The target is a cobalamin adenosyltransferase-like domain-containing protein from Ferroplasmaceae: MEDDVSGEYCELLDKNLPLDHEFFLYDSQIKIVQSFLGLAISEARNVEKIRQMLDILDTLNQNLYDSETVIPDQERKALRRETKEWVDIDQKMDGGDKYTAYLILAAANLRIALAYLGSLRKSPEFSEHITDYALEYMQKLINMINNEAIGNVLL

The starting design is an 81-residue minibinder: SLSPEKQAELAELLEKLERALAFYQPKYELVVEDFKEDAAKAAAAGDPAKATFSEDAAWRFFLSDNQHFGDFLQKIEDVLQ

Predicted structure:
Amino acid sequence: MEDDVSGEYCELLDKNLPLDHEFFLYDSQIKIVQSFLGLAISEARNVEKIRQMLDILDTLNQNLYDSETVIPDQERKALRRETKEWVDIDQKMDGGDKYTAYLILAAANLRIALAYLGSLRKSPEFSEHITDYALEYMQKLINMINNEAIGNVLL
Amino acid sequence: SLSPEKQAELAELLEKLERALAFYQPKYELVVEDFKEDAAKAAAAGDPAKATFSEDAAWRFFLSDNQHFGDFLQKIEDVLQ
Repeated sequence: MEDDVSGEYCELLDKNLPLDHEFFLYDSQIKIVQSFLGLAISEARNVEKIRQMLDILDTLNQNLYDSETVIPDQERKALRRETKEWVDIDQKMDGGDKYTAYLILAAANLRIALAYLGSLRKSPEFSEHITDYALEYMQKLINMINNEAIGNVLL
Repeated sequence: SLSPEKQAELAELLEKLERALAFYQPKYELVVEDFKEDAAKAAAAGDPAKATFSEDAAWRFFLSDNQHFGDFLQKIEDVLQ
């Protein structure tokens, strides 16, 4: 009764989990990130970089299912160059264009998804699937998205 | 030989350039380091065609990877024509 009606299938664990389980919150956040990056593409600016972000995100999500699914060397180098650079830019971004807004929303929601992964990793069932690699490179992807938004606002 | 309007436009662009350089220069330095590392790896692997660091190739890659900055530099160049 409670298991069948209120639960949903979790492919990662091959079993049903409660509807409010953090895994489904993580999964929903990934879809939200993908949606905001899709909206950023619709603004027709730097589309190749946004597609690269989407490819990286898909690869990192698949890494949860197969630890041998990793980012190709060229994208990994690109992510290493995306350090958290705190250039002191005093201007508010609240009046910016839609491209910048979509990227900021994507990065914020990816940070929420990363927080859910960190929480899930504390449980034995998920810790085998959530690697340091996935956590590290999701943080670097957040940097990549934010740096694109910063570049668009600066210039 | 610039008009007052173009002089004002250039002054605004140069002010932005200072902030942009603070943001982009560290990223360019990392690209240069990666290109030098790749050349060193190619030399160690006995591939002389790829063992030479090209600053021009690193710069062109950097601008393609940071299109906002490349477009900004083009704006400055256009004002100076």

The site is mostly helical. On its charged side, target Lys77, Arg80, Arg81 and Glu82 form salt bridges with the binder. On its hydrophobic side, target Ile150, Leu154 and Leu155 meet the binder's aromatic rings.

All structures and outcomes here come from comparing computed models, not from measurements. Each variant mutates the working design, the best binder so far, and residues belong to the binder unless marked as the target's.

Q: Are p.Arg19Met and p.Pro26Arg likely to strengthen binding?

A: No, they are probably neutral, and neither is kept. In helix 1, Met19 trades a marginal contact with target Leu154 for packing on target Lys92, while Arg26 reaches target Trp86. New contacts need not improve a design.

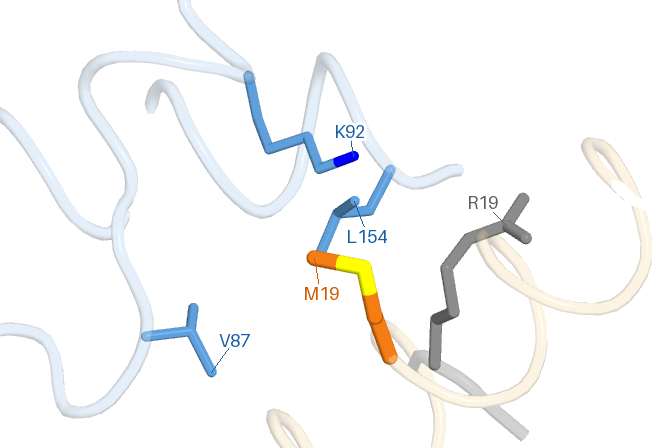
p.Arg19Met, with the old side chain gray, the new one orange, and target Val87, Lys92 and Leu154 blue. Throughout, dashed lines are the polar contacts of just the one model drawn; the text follows the consensus of the predictions, so the two can differ.

Q: Rank p.Phe23Ile with p.Phe72His against the working design: which is predicted to bind more strongly?

A: The variant appears stronger in the model, and both mutations are kept. Ile23 in helix 1 retains target Ile150 and gains target Trp86, giving up target Glu85, Asn147 and Leu154. His72 in helix 3 still packs on target Leu155, now joined by Ala20 and His68. Either mutation could be responsible.

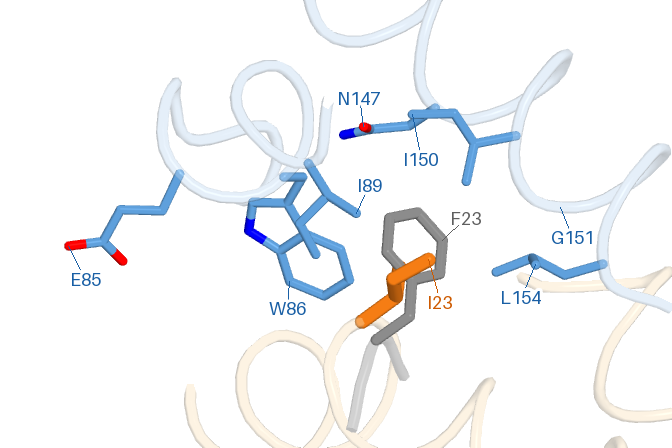
p.Phe23Ile beside target Trp86, Ile150 and Leu154.

Q: How do p.Leu30Phe, p.Asp65Asn and p.Gln67Ile change predicted binding?

A: They erode it severely, leaving no reliable model of the complex. In the working design, Leu30 lies against target Arg81, Asp65 in helix 2 pairs with target Lys49 and Arg81, and Gln67 grazes target Asn46. Losing the negative charge or crowding the arginine may be the cause.

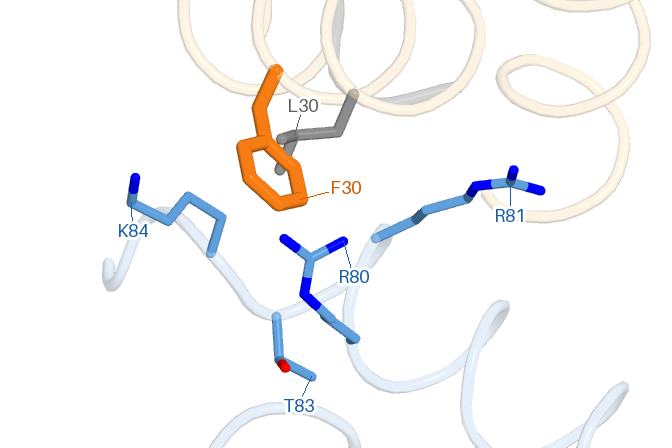
p.Leu30Phe near target Arg80 and Arg81.

Q: Do p.Ile23Trp and p.His68Lys favour or disfavour modelled binding?

A: They disfavour it. Trp23 touches more of the target than Ile23, but Lys68 in helix 3 loses the histidine's hydrogen bond to target Glu148 and brings a positive charge near target Arg45. Asp65 also loses its salt bridge to target Arg81. These costs plausibly outweigh the added packing.

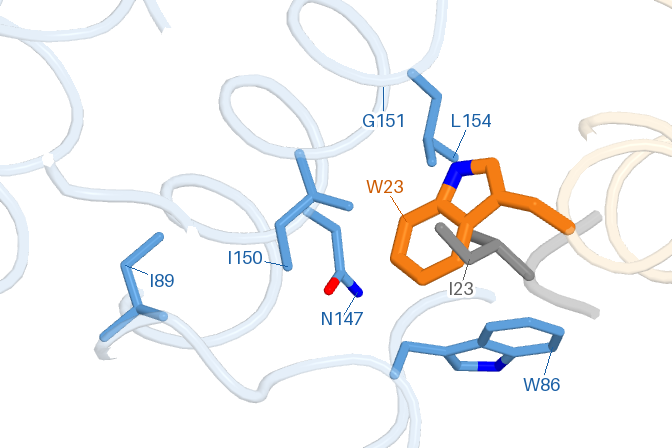
p.Ile23Trp among target Trp86, Asn147, Ile150 and Leu154.

Q: Are p.Ala22Pro and p.Asp65Glu likely to strengthen binding?

A: Yes, a gain is predicted, and both are carried forward. Glu65 no longer pairs with target Lys49, but it packs against target Arg81 while keeping that salt bridge, so the longer acid may fit the arginine better. Position 22 has no steady contact either way, though an indirect effect is possible.

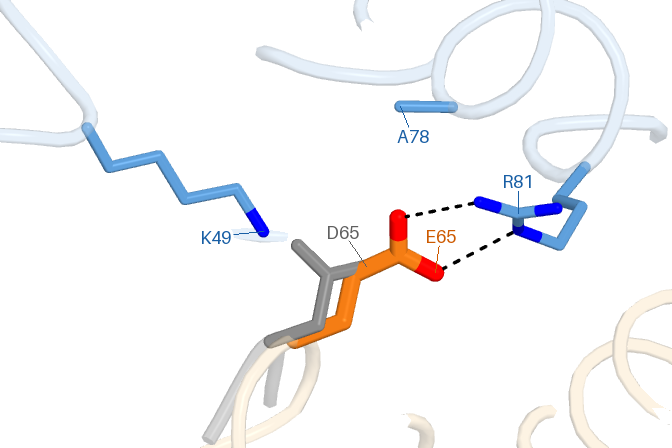
p.Asp65Glu with target Lys49, Ala78 and Arg81.

Q: Rank p.Ile23Phe, p.Leu30Ala and p.Gly70Asp together against the working design: which is predicted to bind more strongly?

A: Neither; they look equivalent, so the working design stays. Phe23 exchanges target Trp86 for target Glu85, Asn147, Ile150 and Leu154. Ala30 still meets target Arg81, and position 70 stays out of contact. Target Leu155 gains Lys16 but loses His68, so gains and losses may cancel.

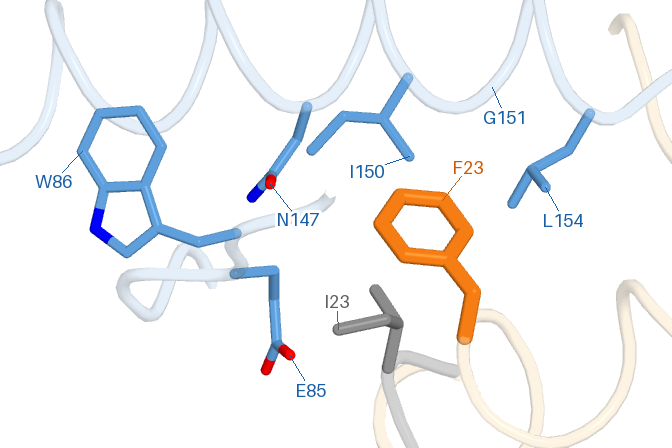
p.Ile23Phe with target Glu85, Trp86, Ile150 and Leu154.

Q: How do p.Leu30Arg, p.Val31Ala and p.Glu65Leu change predicted binding?

A: They erode it sharply, and the binder cannot be placed with confidence. All three original residues contact target Arg81. Adding a positive charge, trimming the packing and removing an acid probably make poor surroundings for that arginine.

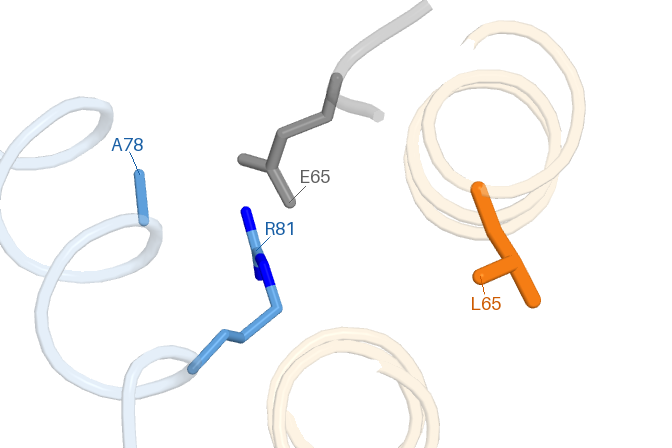
p.Glu65Leu, overlaid on the working design's pose, with target Ala78 and Arg81.

Q: Do p.Ala20Gln and p.Phe61Leu favour or disfavour modelled binding?

A: They strongly disfavour it, and no dependable pose emerges. Ala20 sits against target Leu155, where a longer, polar side chain may not fit. Phe61 only brushes target Arg81, but it could matter to the binder's own fold.

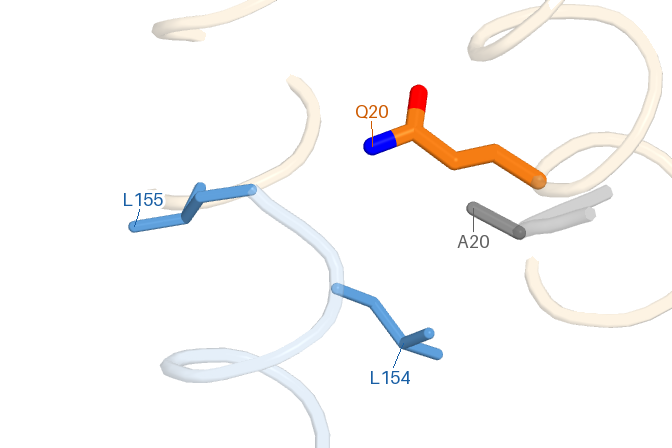
p.Ala20Gln beside target Leu154 and Leu155.

Q: Are p.Lys16Met, p.Val31Gln and p.Glu65Trp likely to strengthen binding?

A: No, they are predicted to weaken it greatly, leaving the binder's placement uncertain. Lys16 only skims target Leu154 and Leu155, whereas Val31 and Glu65 both hold target Arg81. Tryptophan cannot replace the salt bridge, which is one plausible cause.

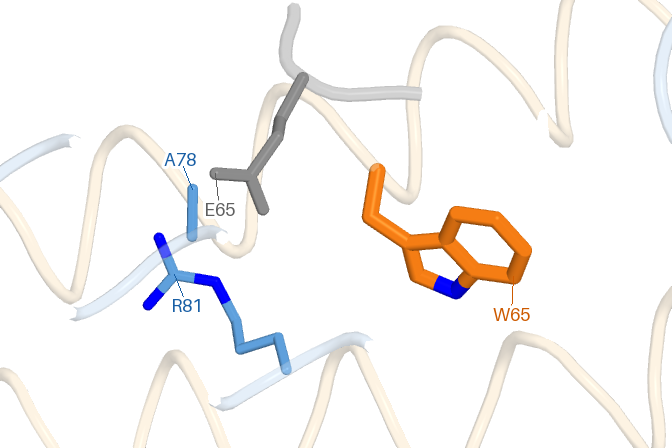
p.Glu65Trp, overlaid on the working design's pose, with target Ala78 and Arg81.

Q: Rank p.Ala20Met, p.Phe61Trp and p.Glu65Leu together against the working design: which is predicted to bind more strongly?

A: The working design, by far. The variant finds no convincing pose. It adds bulk beside target Leu155 and Arg81 and removes an acid paired with the latter, and any of these changes could contribute.

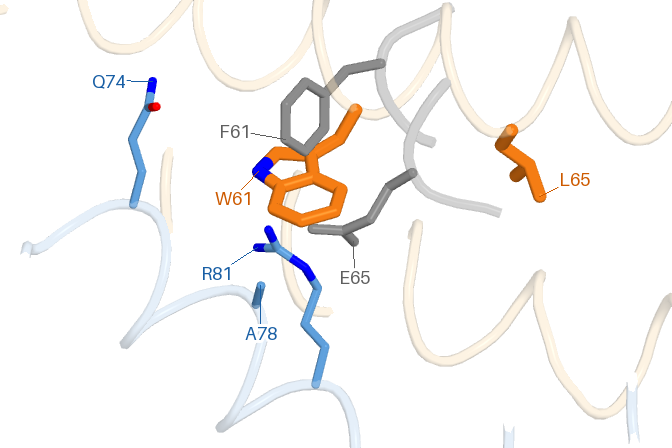
p.Phe61Trp and p.Glu65Leu, overlaid on the working design's pose, with target Gln74, Ala78 and Arg81.

Q: How do p.Leu30Phe, p.Glu65Phe and p.Phe69Gln change predicted binding?

A: They erode it severely, and the new contacts cannot be trusted. Aromatic rings may be poor substitutes for the leucine and acid around target Arg81, while polar Gln69 replaces a hydrophobic partner of target Leu155.

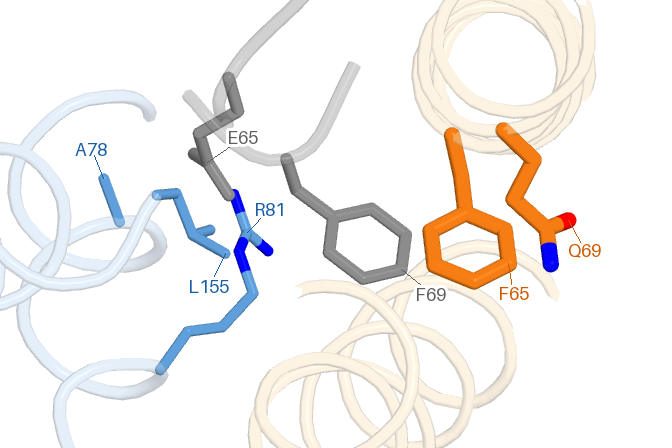
p.Glu65Phe and p.Phe69Gln, overlaid on the working design's pose, with target Arg81 and Leu155.

Q: Do p.Tyr24Trp, p.Asp38Glu and p.Gln67Ser favour or disfavour modelled binding?

A: They disfavour it. Trp24 keeps target Leu155 but exchanges target Trp86 for target Gly151. Glu38 preserves the salt bridge to target Lys77, and Ser67 remains at the fringe of target Asn46. These small shifts do not clearly explain the loss.

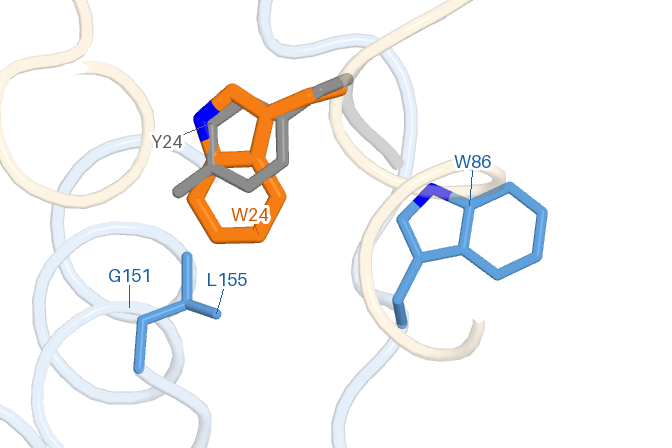
p.Tyr24Trp with target Trp86, Gly151 and Leu155.

Q: Are p.Ile23Phe, p.Gln67Pro and p.His68Asn likely to strengthen binding?

A: Yes, the model predicts so, and all three are kept. Phe23 holds target Trp86 and adds target Asn147, Ile150, Gly151 and Leu154. Pro67 settles against target Asn46, and Lys16 against target Leu155. Asn68 gives up the histidine's packing and its bond to target Glu148, but both it and Tyr24 now hydrogen-bond to the backbone of target Gly151, which has no side chain to obstruct them. Together these gains may outweigh the approach of Lys27 to the like-charged target Lys49.

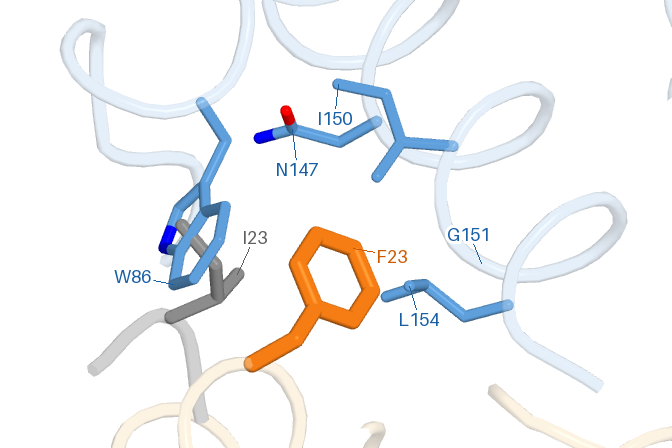
p.Ile23Phe among target Trp86, Asn147, Ile150, Gly151 and Leu154.

Q: Rank p.Ala20Trp with p.Glu65Asp against the working design: which is predicted to bind more strongly?

A: The working design, by a wide margin; the variant has no reliable placement. Shortening Glu65 may disturb its salt bridge to target Arg81 and its backbone hydrogen bond with target Asn46. Earlier designs accommodate Asp65, however, so suspicion falls more on the bulky Trp20 beside target Leu155.

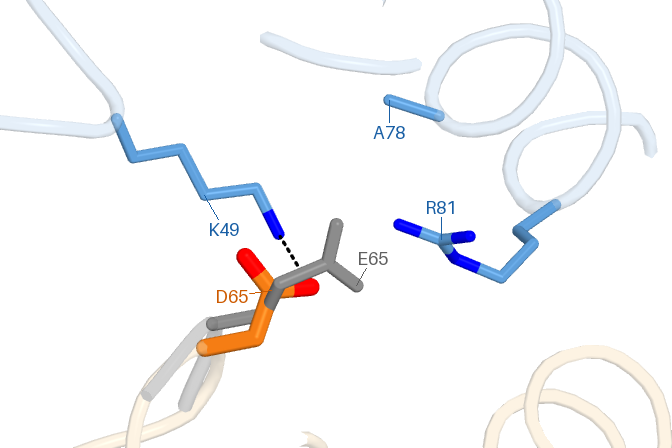
p.Glu65Asp with target Lys49, Ala78 and Arg81.

Q: How do p.Ala20Phe, p.Val31Asn and p.Ser64Tyr change predicted binding?

A: They erode it greatly. Phe20 reaches target Leu154 and Leu155, but Phe69 loses the latter, and both hydrogen bonds to target Gly151 disappear. The ring may wedge the surfaces apart, although Asn68 finds target Asn152 and Leu155 instead. Asn31 also nearly loses target Arg81, and Tyr64 drops the serine's faint contact with target Asn46.

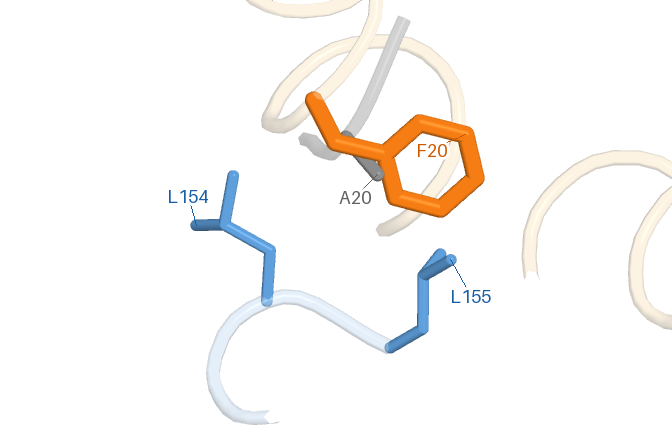
p.Ala20Phe beside target Leu154 and Leu155.

Q: Do p.Arg19Lys, p.Glu37Ala and p.Pro48Glu favour or disfavour modelled binding?

A: They favour it, and all are kept. Positions 19 and 37 in helix 1 and 48 in a loop have no steady target contact before or after. Elsewhere, Lys27 gains a hydrogen bond to target Asn147 and no longer sits near target Lys49. The benefit seems indirect, and the contacts do not show which mutation brings it.

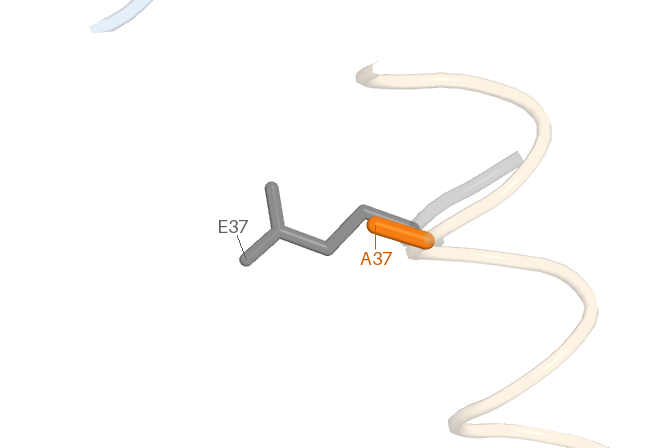
p.Glu37Ala, with no target residue near enough to draw.

Q: Are p.Pro22Leu and p.Phe23Tyr likely to strengthen binding?

A: No, they are predicted to weaken it greatly. Leu22 loses the proline's slight contact with target Trp86. Tyr23 hydrogen-bonds to the backbone of target Asn147 but leaves target Ile150. Although Lys16 gains a bond to the backbone of target Leu155, Lys27 loses its bond to target Asn147 and again nears target Lys49, and Asp34 loses its salt bridge to target Arg80. The added hydroxyl or the missing proline may shift helix 1.

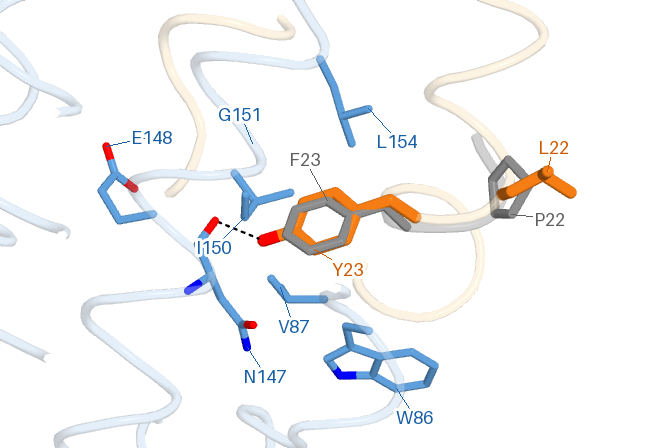
p.Phe23Tyr and p.Pro22Leu with target Trp86, Asn147 and Ile150.

The best design overall carries p.Arg19Lys, p.Ala22Pro, p.Glu37Ala, p.Pro48Glu, p.Asp65Glu, p.Gln67Pro, p.His68Asn and p.Phe72His, with Phe23 restored. Its interface is confidently modelled, and it is predicted to bind far better than the start: SLSPEKQAELAELLEKLEKALPFYQPKYELVVEDFKADAAKAAAAGDEAKATFSEDAAWRFFLSENPNFGDHLQKIEDVLQ

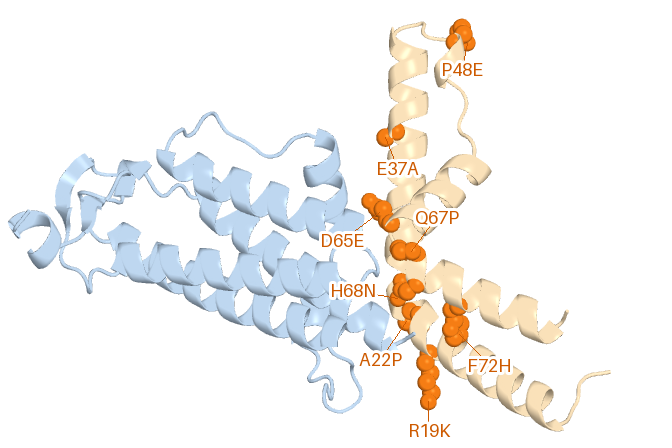
The final complex, with the target pale blue, the binder pale orange, and side chains that differ from the start as orange spheres.

Because the mutations always come in groups, preferences at single positions remain inferences. On the charged side, the predictions favour acids at binder positions 33, 34, 38 and 65, facing target Lys77, Arg80 and Arg81. Aliphatic Leu30 and Val31 pack on target Arg81, and Lys27 pairs with target Glu82.

On the hydrophobic side, they favour Phe23 against target Trp86, Ile150 and Leu154, and a small Ala20 with the rings of Tyr24, Phe69 and His72 around target Leu155. Tyr24 and Asn68 supply hydrogen bonds to the backbone of target Gly151, while Pro67 rests on target Asn46.

The predictions argue against enlarging position 20 or removing the acid at 65, since every variant that does either fares far worse. They also suggest caution with polar residues at 31, tyrosine at 23, and positive charges near the target's arginines.